# Swapping side chains on a minibinder for an ArsR-type protein

The target is an HTH ArsR-type domain-containing protein from Anaerolineaceae, or possibly one domain of it.

Target sequence: MPENDLKPVFDVNDLQTMKVLVSRLRLKVLRVLIDQPSTIREVARELNIPPNRLYYHFSLLEQCGAIRVVETRLIAGILENRYRAVARKYQVKPDLLEEELGENTPVAKQSSLPSVEQEKSL

The site spans helices bearing hydrophobic and basic side chains, a short strand, and the stretch leading to the C-terminus.

Starting minibinder, 84 residues: DEEDFLDEFERAMRAVAERAARAESPEELEAIEEEAERLMRENFREMAEYLDIIGFSPESMRAVLELNFRMNAELFRRFLRRLQ

Modelled complex:
């Protein structure tokens, strides 16, 4: 296996991992890290947001295995990690939602929001 | 801090829910629902674009977008309940 290459595919096999990837911000982070190894500060600069908004999201991506540390440097007494995505393609296990949420559980309509008036009355 | 954990879309949806909790007329509620729908449509479109660029298969994209809708609807309901 090429040591510096991304894996061909990252398999999403559980709902927790899927929930980590269901986030516009985390997908933006992942996109940057697919393109190049980066520190949290470098990603924050690329996305034009404060770095303090990214630490939690990096931790979620790392815990589910979608990104990994590829370099650690000591800068002014503080360890700084450089991350990379582990793969360039992503696949969700077929029927994962149905298995985790049950076939008899109604799936919310894709184009509808709950009515605000109905939610307030509940 | 909860704000540090929310992304931009989630913060916008919380703000919409806060306005909804304070709304006093059907016209205000209708405007708020229109804004929520616009935010949801924009989020859906951007999610779909990023999933495609990142390399999700079409079936994987559909699964993620379906879960995204369910999670966003539940998030909005949670925001509304916390304000009541």

Every structure and effect here is computed, not measured. Each design makes swaps in the parent, the best binder so far, and replaces it only if predicted to be better.

## Design 1

Q: Is F5K positive, negative or null for predicted affinity?

A: Positive, most likely. In the binder's opening loop, lysine keeps phenylalanine's contact with target Tyr56 and adds a backbone hydrogen bond to target His57. Binder Asp4 also gains a hydrogen bond to target Asn52 and a salt bridge to target Arg53, suggesting a better-seated loop. This becomes the parent.

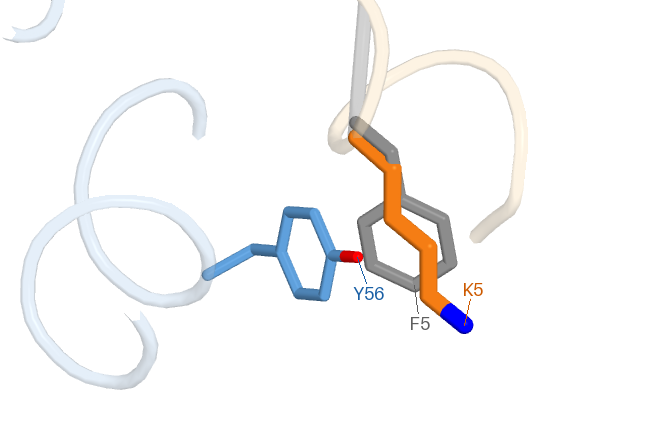
F5K beside target Tyr56, with the old side chain gray, the new one orange and target residues blue. Dashes in these pictures mark polar contacts in a single prediction; the text counts only contacts that most of the models share.

## Design 2

Q: How does F9Q+L51V change predicted affinity?

A: It probably lowers it sharply. Binder Gln9 makes fuller contact with target Arg24, but shortening position 51 in helix 2 gives up target Leu27. The binder shifts and its Asp4 contacts disappear. Lost hydrophobic reach may contribute, though neither swap is isolated.

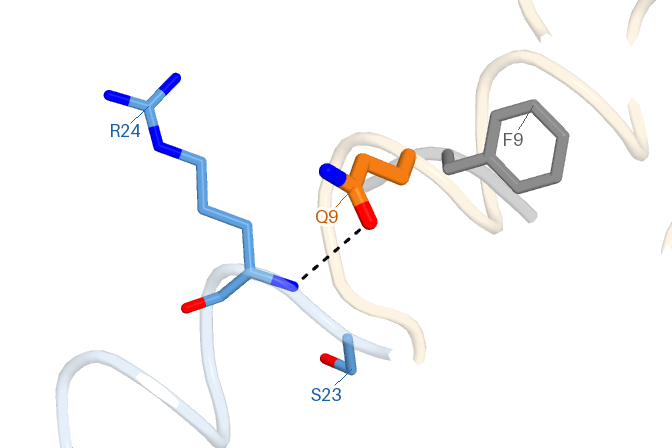
F9Q beside target Ser23 and Arg24.

## Design 3

Q: Does K5E+F69Y leave predicted binding unchanged?

A: Yes, essentially. Binder Glu5 keeps lysine's contacts with target Tyr56 and His57, so positive charge seems unnecessary there. In helix 3, binder Tyr69 retains target Ser112 but loses its neighbours.

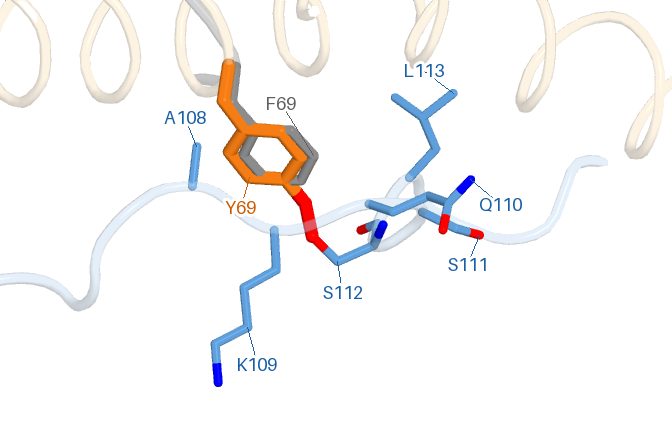
F69Y beside target Ala108 through Leu113.

## Design 4

Q: Is L6T+R11D+I32V+L51K predicted to bind better than the parent, worse, or the same?

A: Far worse. Charged Lys51 in the binder abandons target Leu27, binder Asp11 leaves target Arg53, and the binder moves, shedding opening-loop hydrogen bonds. Losing binder Leu51 is again a suspect.

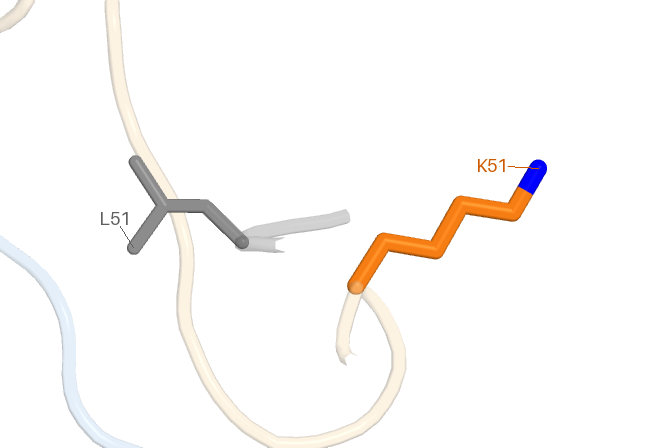
L51K, with the old binder laid onto the new pose and no target residue close enough to draw.

## Design 5

Q: Does I54L+A63Q reduce predicted affinity?

A: No, it seems to increase. Where alanine hardly reaches, binder Gln63 in helix 3 hydrogen-bonds to the backbone of target Lys93, Leu96 and Leu97. Its amide can both donate and accept, plausibly suiting this exposed backbone. Binder Leu54 covers less surface than isoleucine but gains a backbone hydrogen bond with target Tyr90. Either swap may help, and both enter the parent.

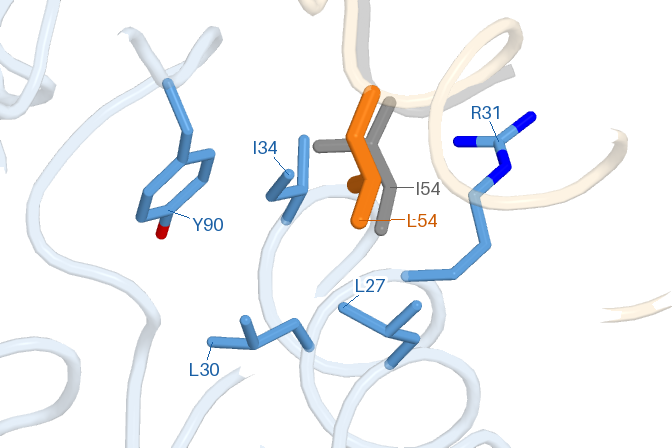
I54L among target Leu27, Leu30, Arg31, Ile34 and Tyr90.

## Design 6

Q: Is R70Y positive, negative or null for modelled affinity?

A: Null, most likely. This helix 3 position trades contact with target Leu101 and a salt bridge to target Glu103 for packing against target Pro106 and Val107. The changes may cancel.

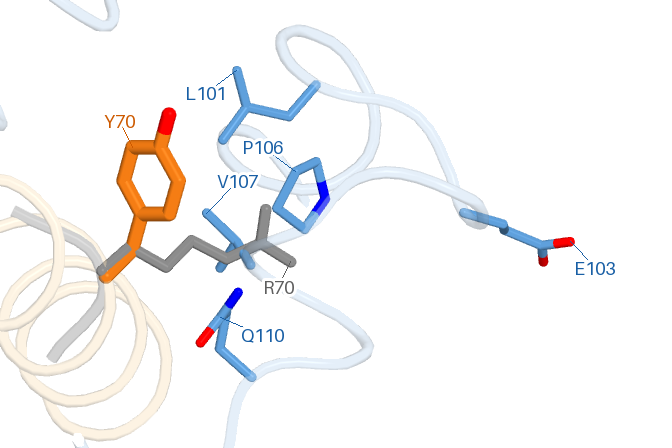
R70Y near target Leu101, Glu103, Pro106 and Val107.

## Design 7

Q: How does R77N change expected affinity?

A: It probably leaves it unchanged. Neither side chain makes a lasting target contact from helix 3 in this parent, so little seems at stake.

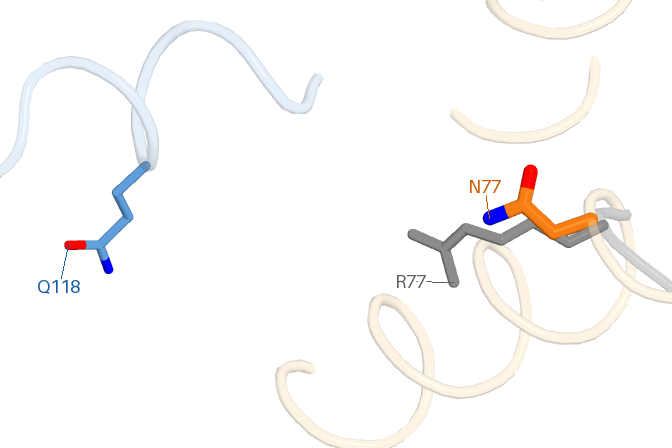
R77N near target Gln118.

## Design 8

Q: Does M47V+Y50L+F69E+A73H leave binding unchanged?

A: No, predicted binding goes up. In helix 2, binder Val47 keeps only target Arg24, while binder Leu50 holds target Leu27 and Lys28 and exchanges target Arg31 for Arg24. Binder His73 takes over target Leu113 and Pro114 from position 69. Binder Val64 and Asn68 newly engage target Val22, perhaps because smaller side chains let the helices settle closer. No swap is isolated, and all join the parent.

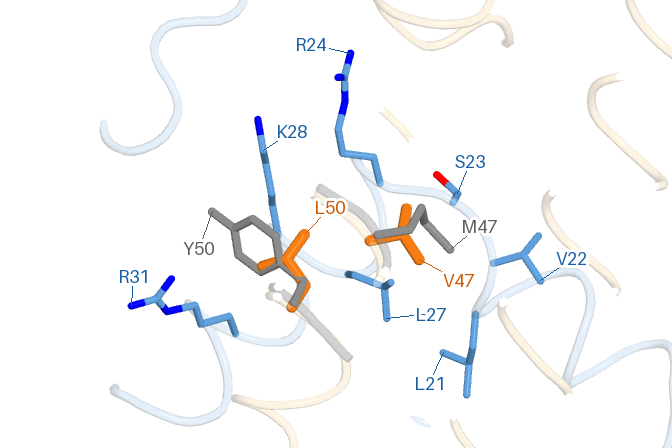
M47V+Y50L near target Val22, Arg24, Leu27, Lys28 and Arg31.

## Design 9

Q: Is L6F+E37L+E46F+S60A expected to bind better, worse or the same?

A: Much worse. Binder Phe46 still touches target Arg24 but cannot form glutamate's salt bridge. Binder Ala60 lacks the hydroxyl that bonds to the backbone of target Val92, and position 37 releases target Leu113. The polar losses plausibly matter.

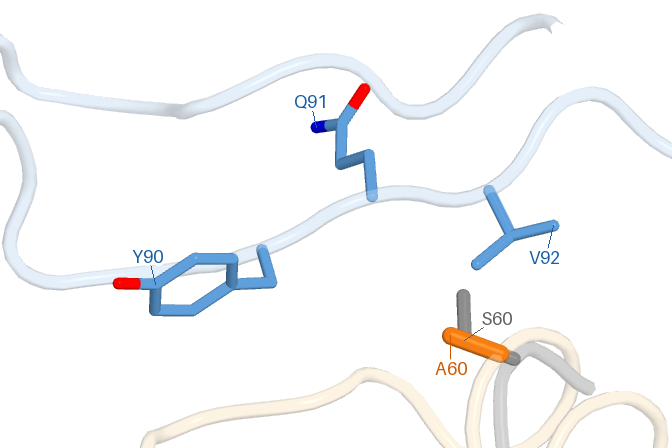
S60A beside target Tyr90, Gln91 and Val92.

## Design 10

Q: Does D4N+E46R+S60H+R77H reduce computed affinity?

A: Yes, it seems to fall steeply. Binder Arg46 puts positive charge beside target Arg24, and neutral binder Asn4 loses the salt bridge to target Arg53. Binder His60 still bonds to target Val92, and binder His77 bonds to target Glu119, so electrostatics is a likely explanation.

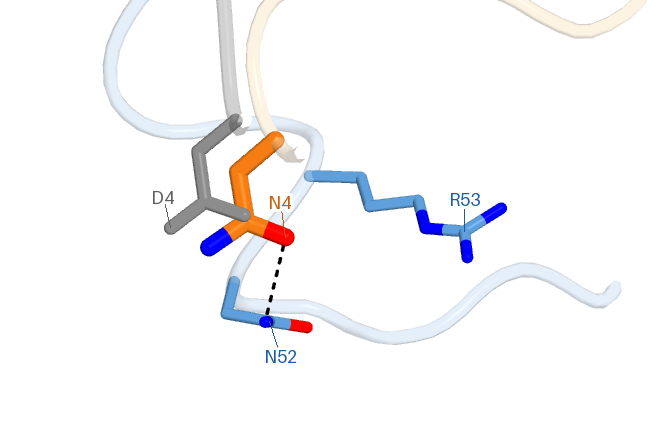
D4N beside target Asn52 and Arg53.

## Design 11

Q: Is V64A positive, negative or null for predicted affinity?

A: Null, most likely. Alanine in helix 3 only grazes target Val22, which valine rests against, so that packing appears dispensable.

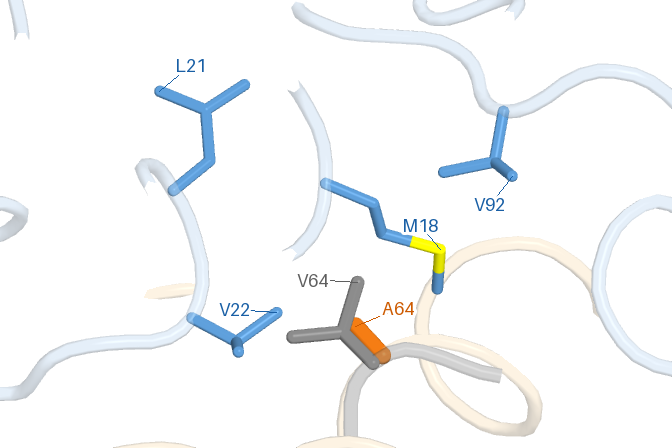
V64A among target Met18, Leu21, Val22 and Val92.

## Design 12

Q: How does G55N+F76W change modelled affinity?

A: Probably very little. In the loop after helix 2, binder Asn55 leans on target Lys89. Binder Trp76 leaves target Val116 for Leu113 and a hydrogen bond to target Pro114's backbone. The extra bulk seems tolerated without net benefit.

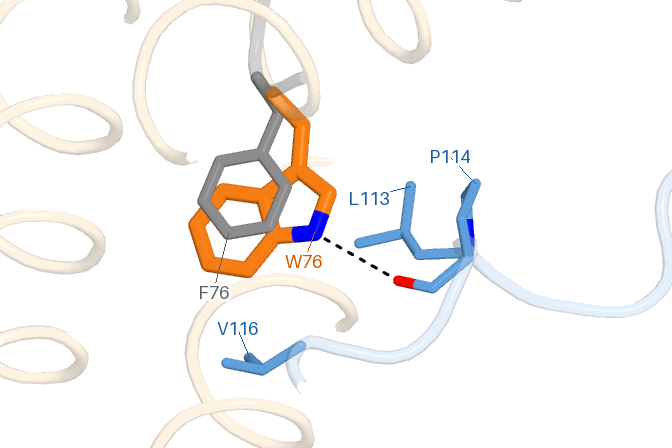
F76W near target Leu113, Pro114 and Val116.

## Design 13

Q: Does L51V+F56N leave binding unchanged?

A: No, predicted binding drops greatly. Binder Val51 again misses target Leu27, while small, polar asparagine at loop position 56 loses the ring's packing against target Tyr90 and Val92. Both swaps remove hydrophobic contact, the likely cost.

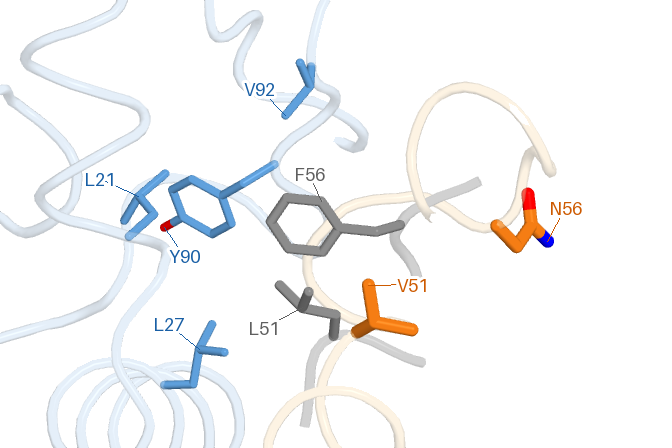
L51V+F56N among target Leu21, Leu27, Tyr90 and Val92.

## Design 14

Q: Is E66L predicted to bind better, worse or the same?

A: About the same. Leucine in helix 3 keeps contact with target Leu97 and Val107 and removes a negative charge near target Glu98. That repulsion apparently costs little.

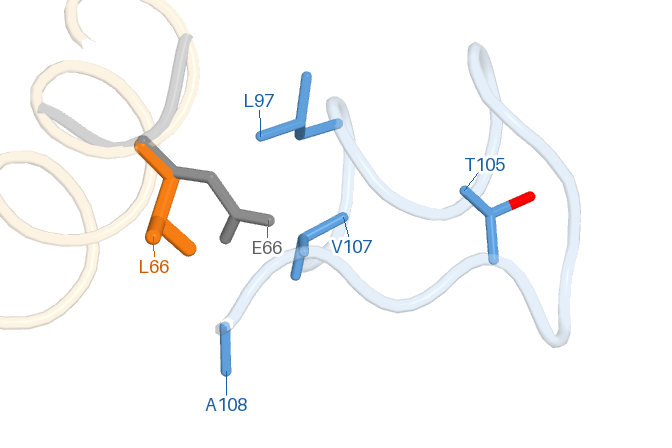
E66L near target Leu97 and Val107.

## Design 15

Q: Does F9L+A36S+L50P+E66G reduce expected affinity?

A: Yes, it seems to decrease greatly. No reliable pose emerges, so contacts cannot explain why. Proline at position 50, where the parent meets target Arg24, Leu27 and Lys28, may disrupt helix 2, and glycine may loosen helix 3.

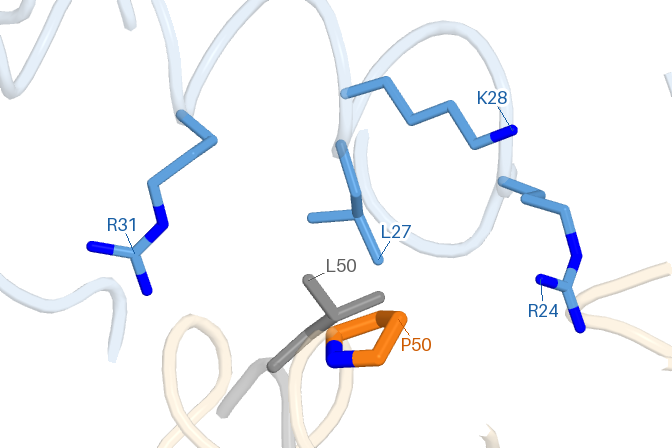
L50P with target Arg24, Leu27, Lys28 and Arg31.

## Design 16

Q: Is I53M+L54I+E59R+Q63N positive, negative or null for predicted affinity?

A: Negative, most likely. Binder Met53 keeps target Arg31, binder Ile54 packs more widely, and binder Arg59 pairs with target Asp95. However, binder Asn63, one carbon shorter than glutamine, loses the hydrogen bonds to the target backbone, and binder Arg62 loses its salt bridge to target Glu98. These losses may outweigh the gains.

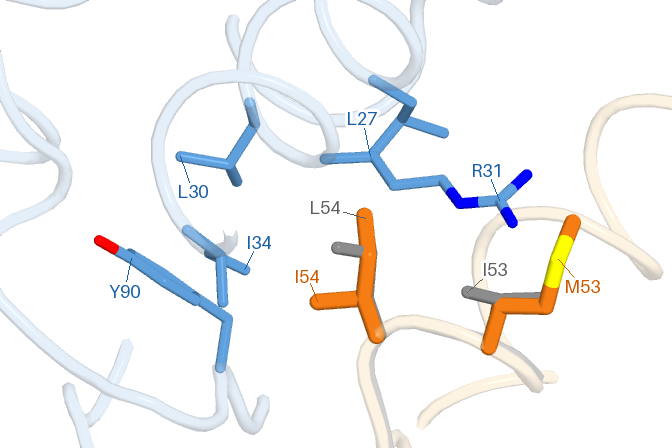
I53M+L54I among target Leu27, Arg31, Ile34 and Tyr90.

## Design 17

Q: How does D7F+F9Q+I53V+R77S change computed affinity?

A: It probably lowers it. Binder Phe7 trades a hydrogen bond to target Ser23 for packing against target Arg26 and His57, and binder Lys5 loses its backbone bond. Position 77 also releases target Pro114 and Glu119. A disturbed opening loop is one possible cause.

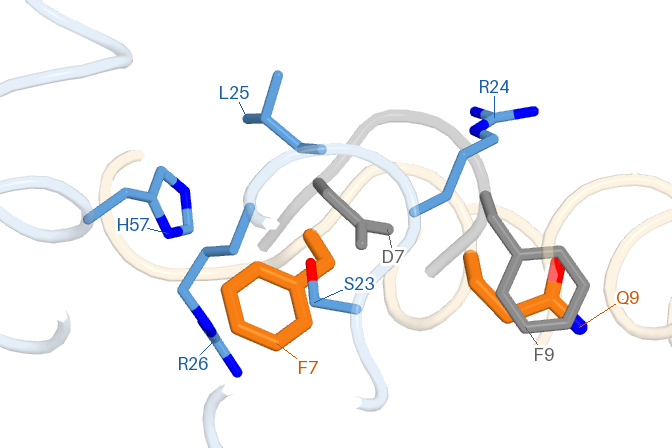
D7F+F9Q near target Ser23, Arg24, Arg26 and His57.

## Design 18

Q: Does D4E+K5M+L50H+E69P leave binding unchanged?

A: No, predicted binding falls sharply. The binder cannot be placed with confidence, leaving its new contacts unknown. Polar histidine may suit target Leu27 poorly, and proline may kink helix 3 even though position 69 has no lasting target contact in the parent.

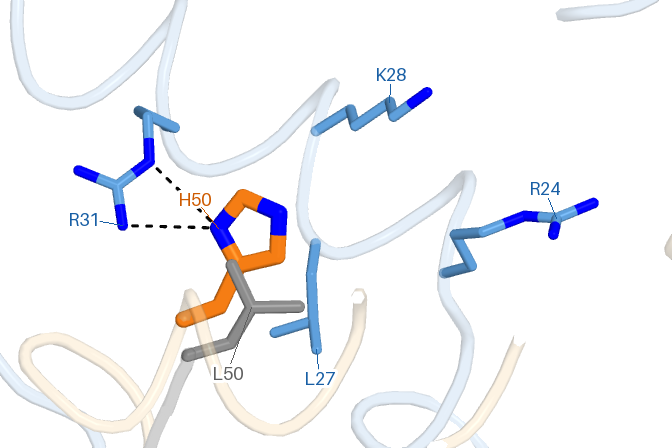
L50H with target Arg24, Leu27, Lys28 and Arg31.

## Design 19

Q: Is E46K+L50Y+E59D+S60F expected to bind better, worse or the same?

A: Far worse, with no dependable pose to interpret. Binder Lys46 might repel target Arg24, and binder Phe60 cannot supply serine's hydrogen bond to target Val92. Earlier parents accommodate tyrosine at position 50, making it a less likely sole cause.

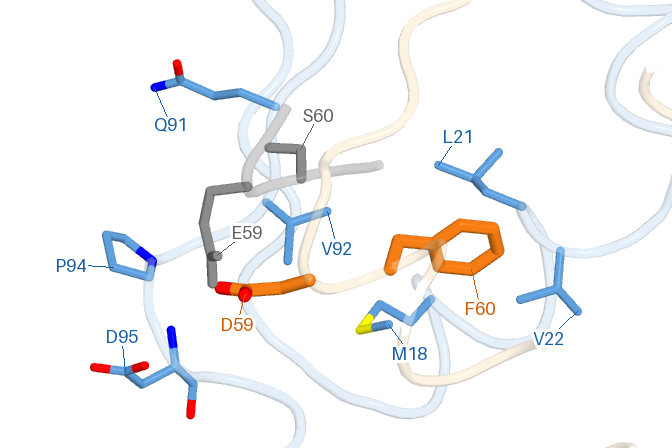
E59D+S60F laid onto the parent's pose, near target Gln91, Val92, Pro94 and Asp95.

## What the target wants

Design 8 is best overall, carrying F5K+M47V+Y50L+I54L+A63Q+F69E+A73H. It is predicted to bind far better than the start, with a confidently modelled interface.

Final sequence: DEEDKLDEFERAMRAVAERAARAESPEELEAIEEEAERLMRENFREVAELLDILGFSPESMRQVLELNERMNHELFRRFLRRLQ

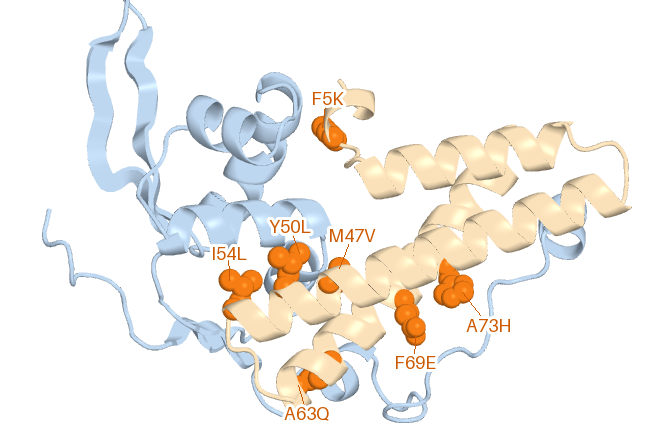
The final complex, with the target pale blue, the binder pale orange and side chains that differ from the start as orange spheres.

The predictions favor a hydrophobic centre: binder Leu50, Leu51 and Leu54 around target Leu27, and binder Phe56 against target Tyr90 and Val92. Binder Leu67 and Met71 cover target Lys19 and Val22, though no swap tests them.

Around that centre, they favor acidic side chains at binder positions 4 and 46, facing target Arg53 and Arg24, and a polar residue at position 5. They also favor hydrogen-bonding partners: binder Asp7 for target Ser23, and binder Ser60 and the long amide of Gln63 for the target backbone. Most of these preferences are inferred from combined swaps.

Binder positions 64, 66, 70 and 77 tolerate the single swaps tried. The predictions argue against shortening or charging position 51, removing the ring at 56, placing positive charge at 46, and putting proline within the binder's helices.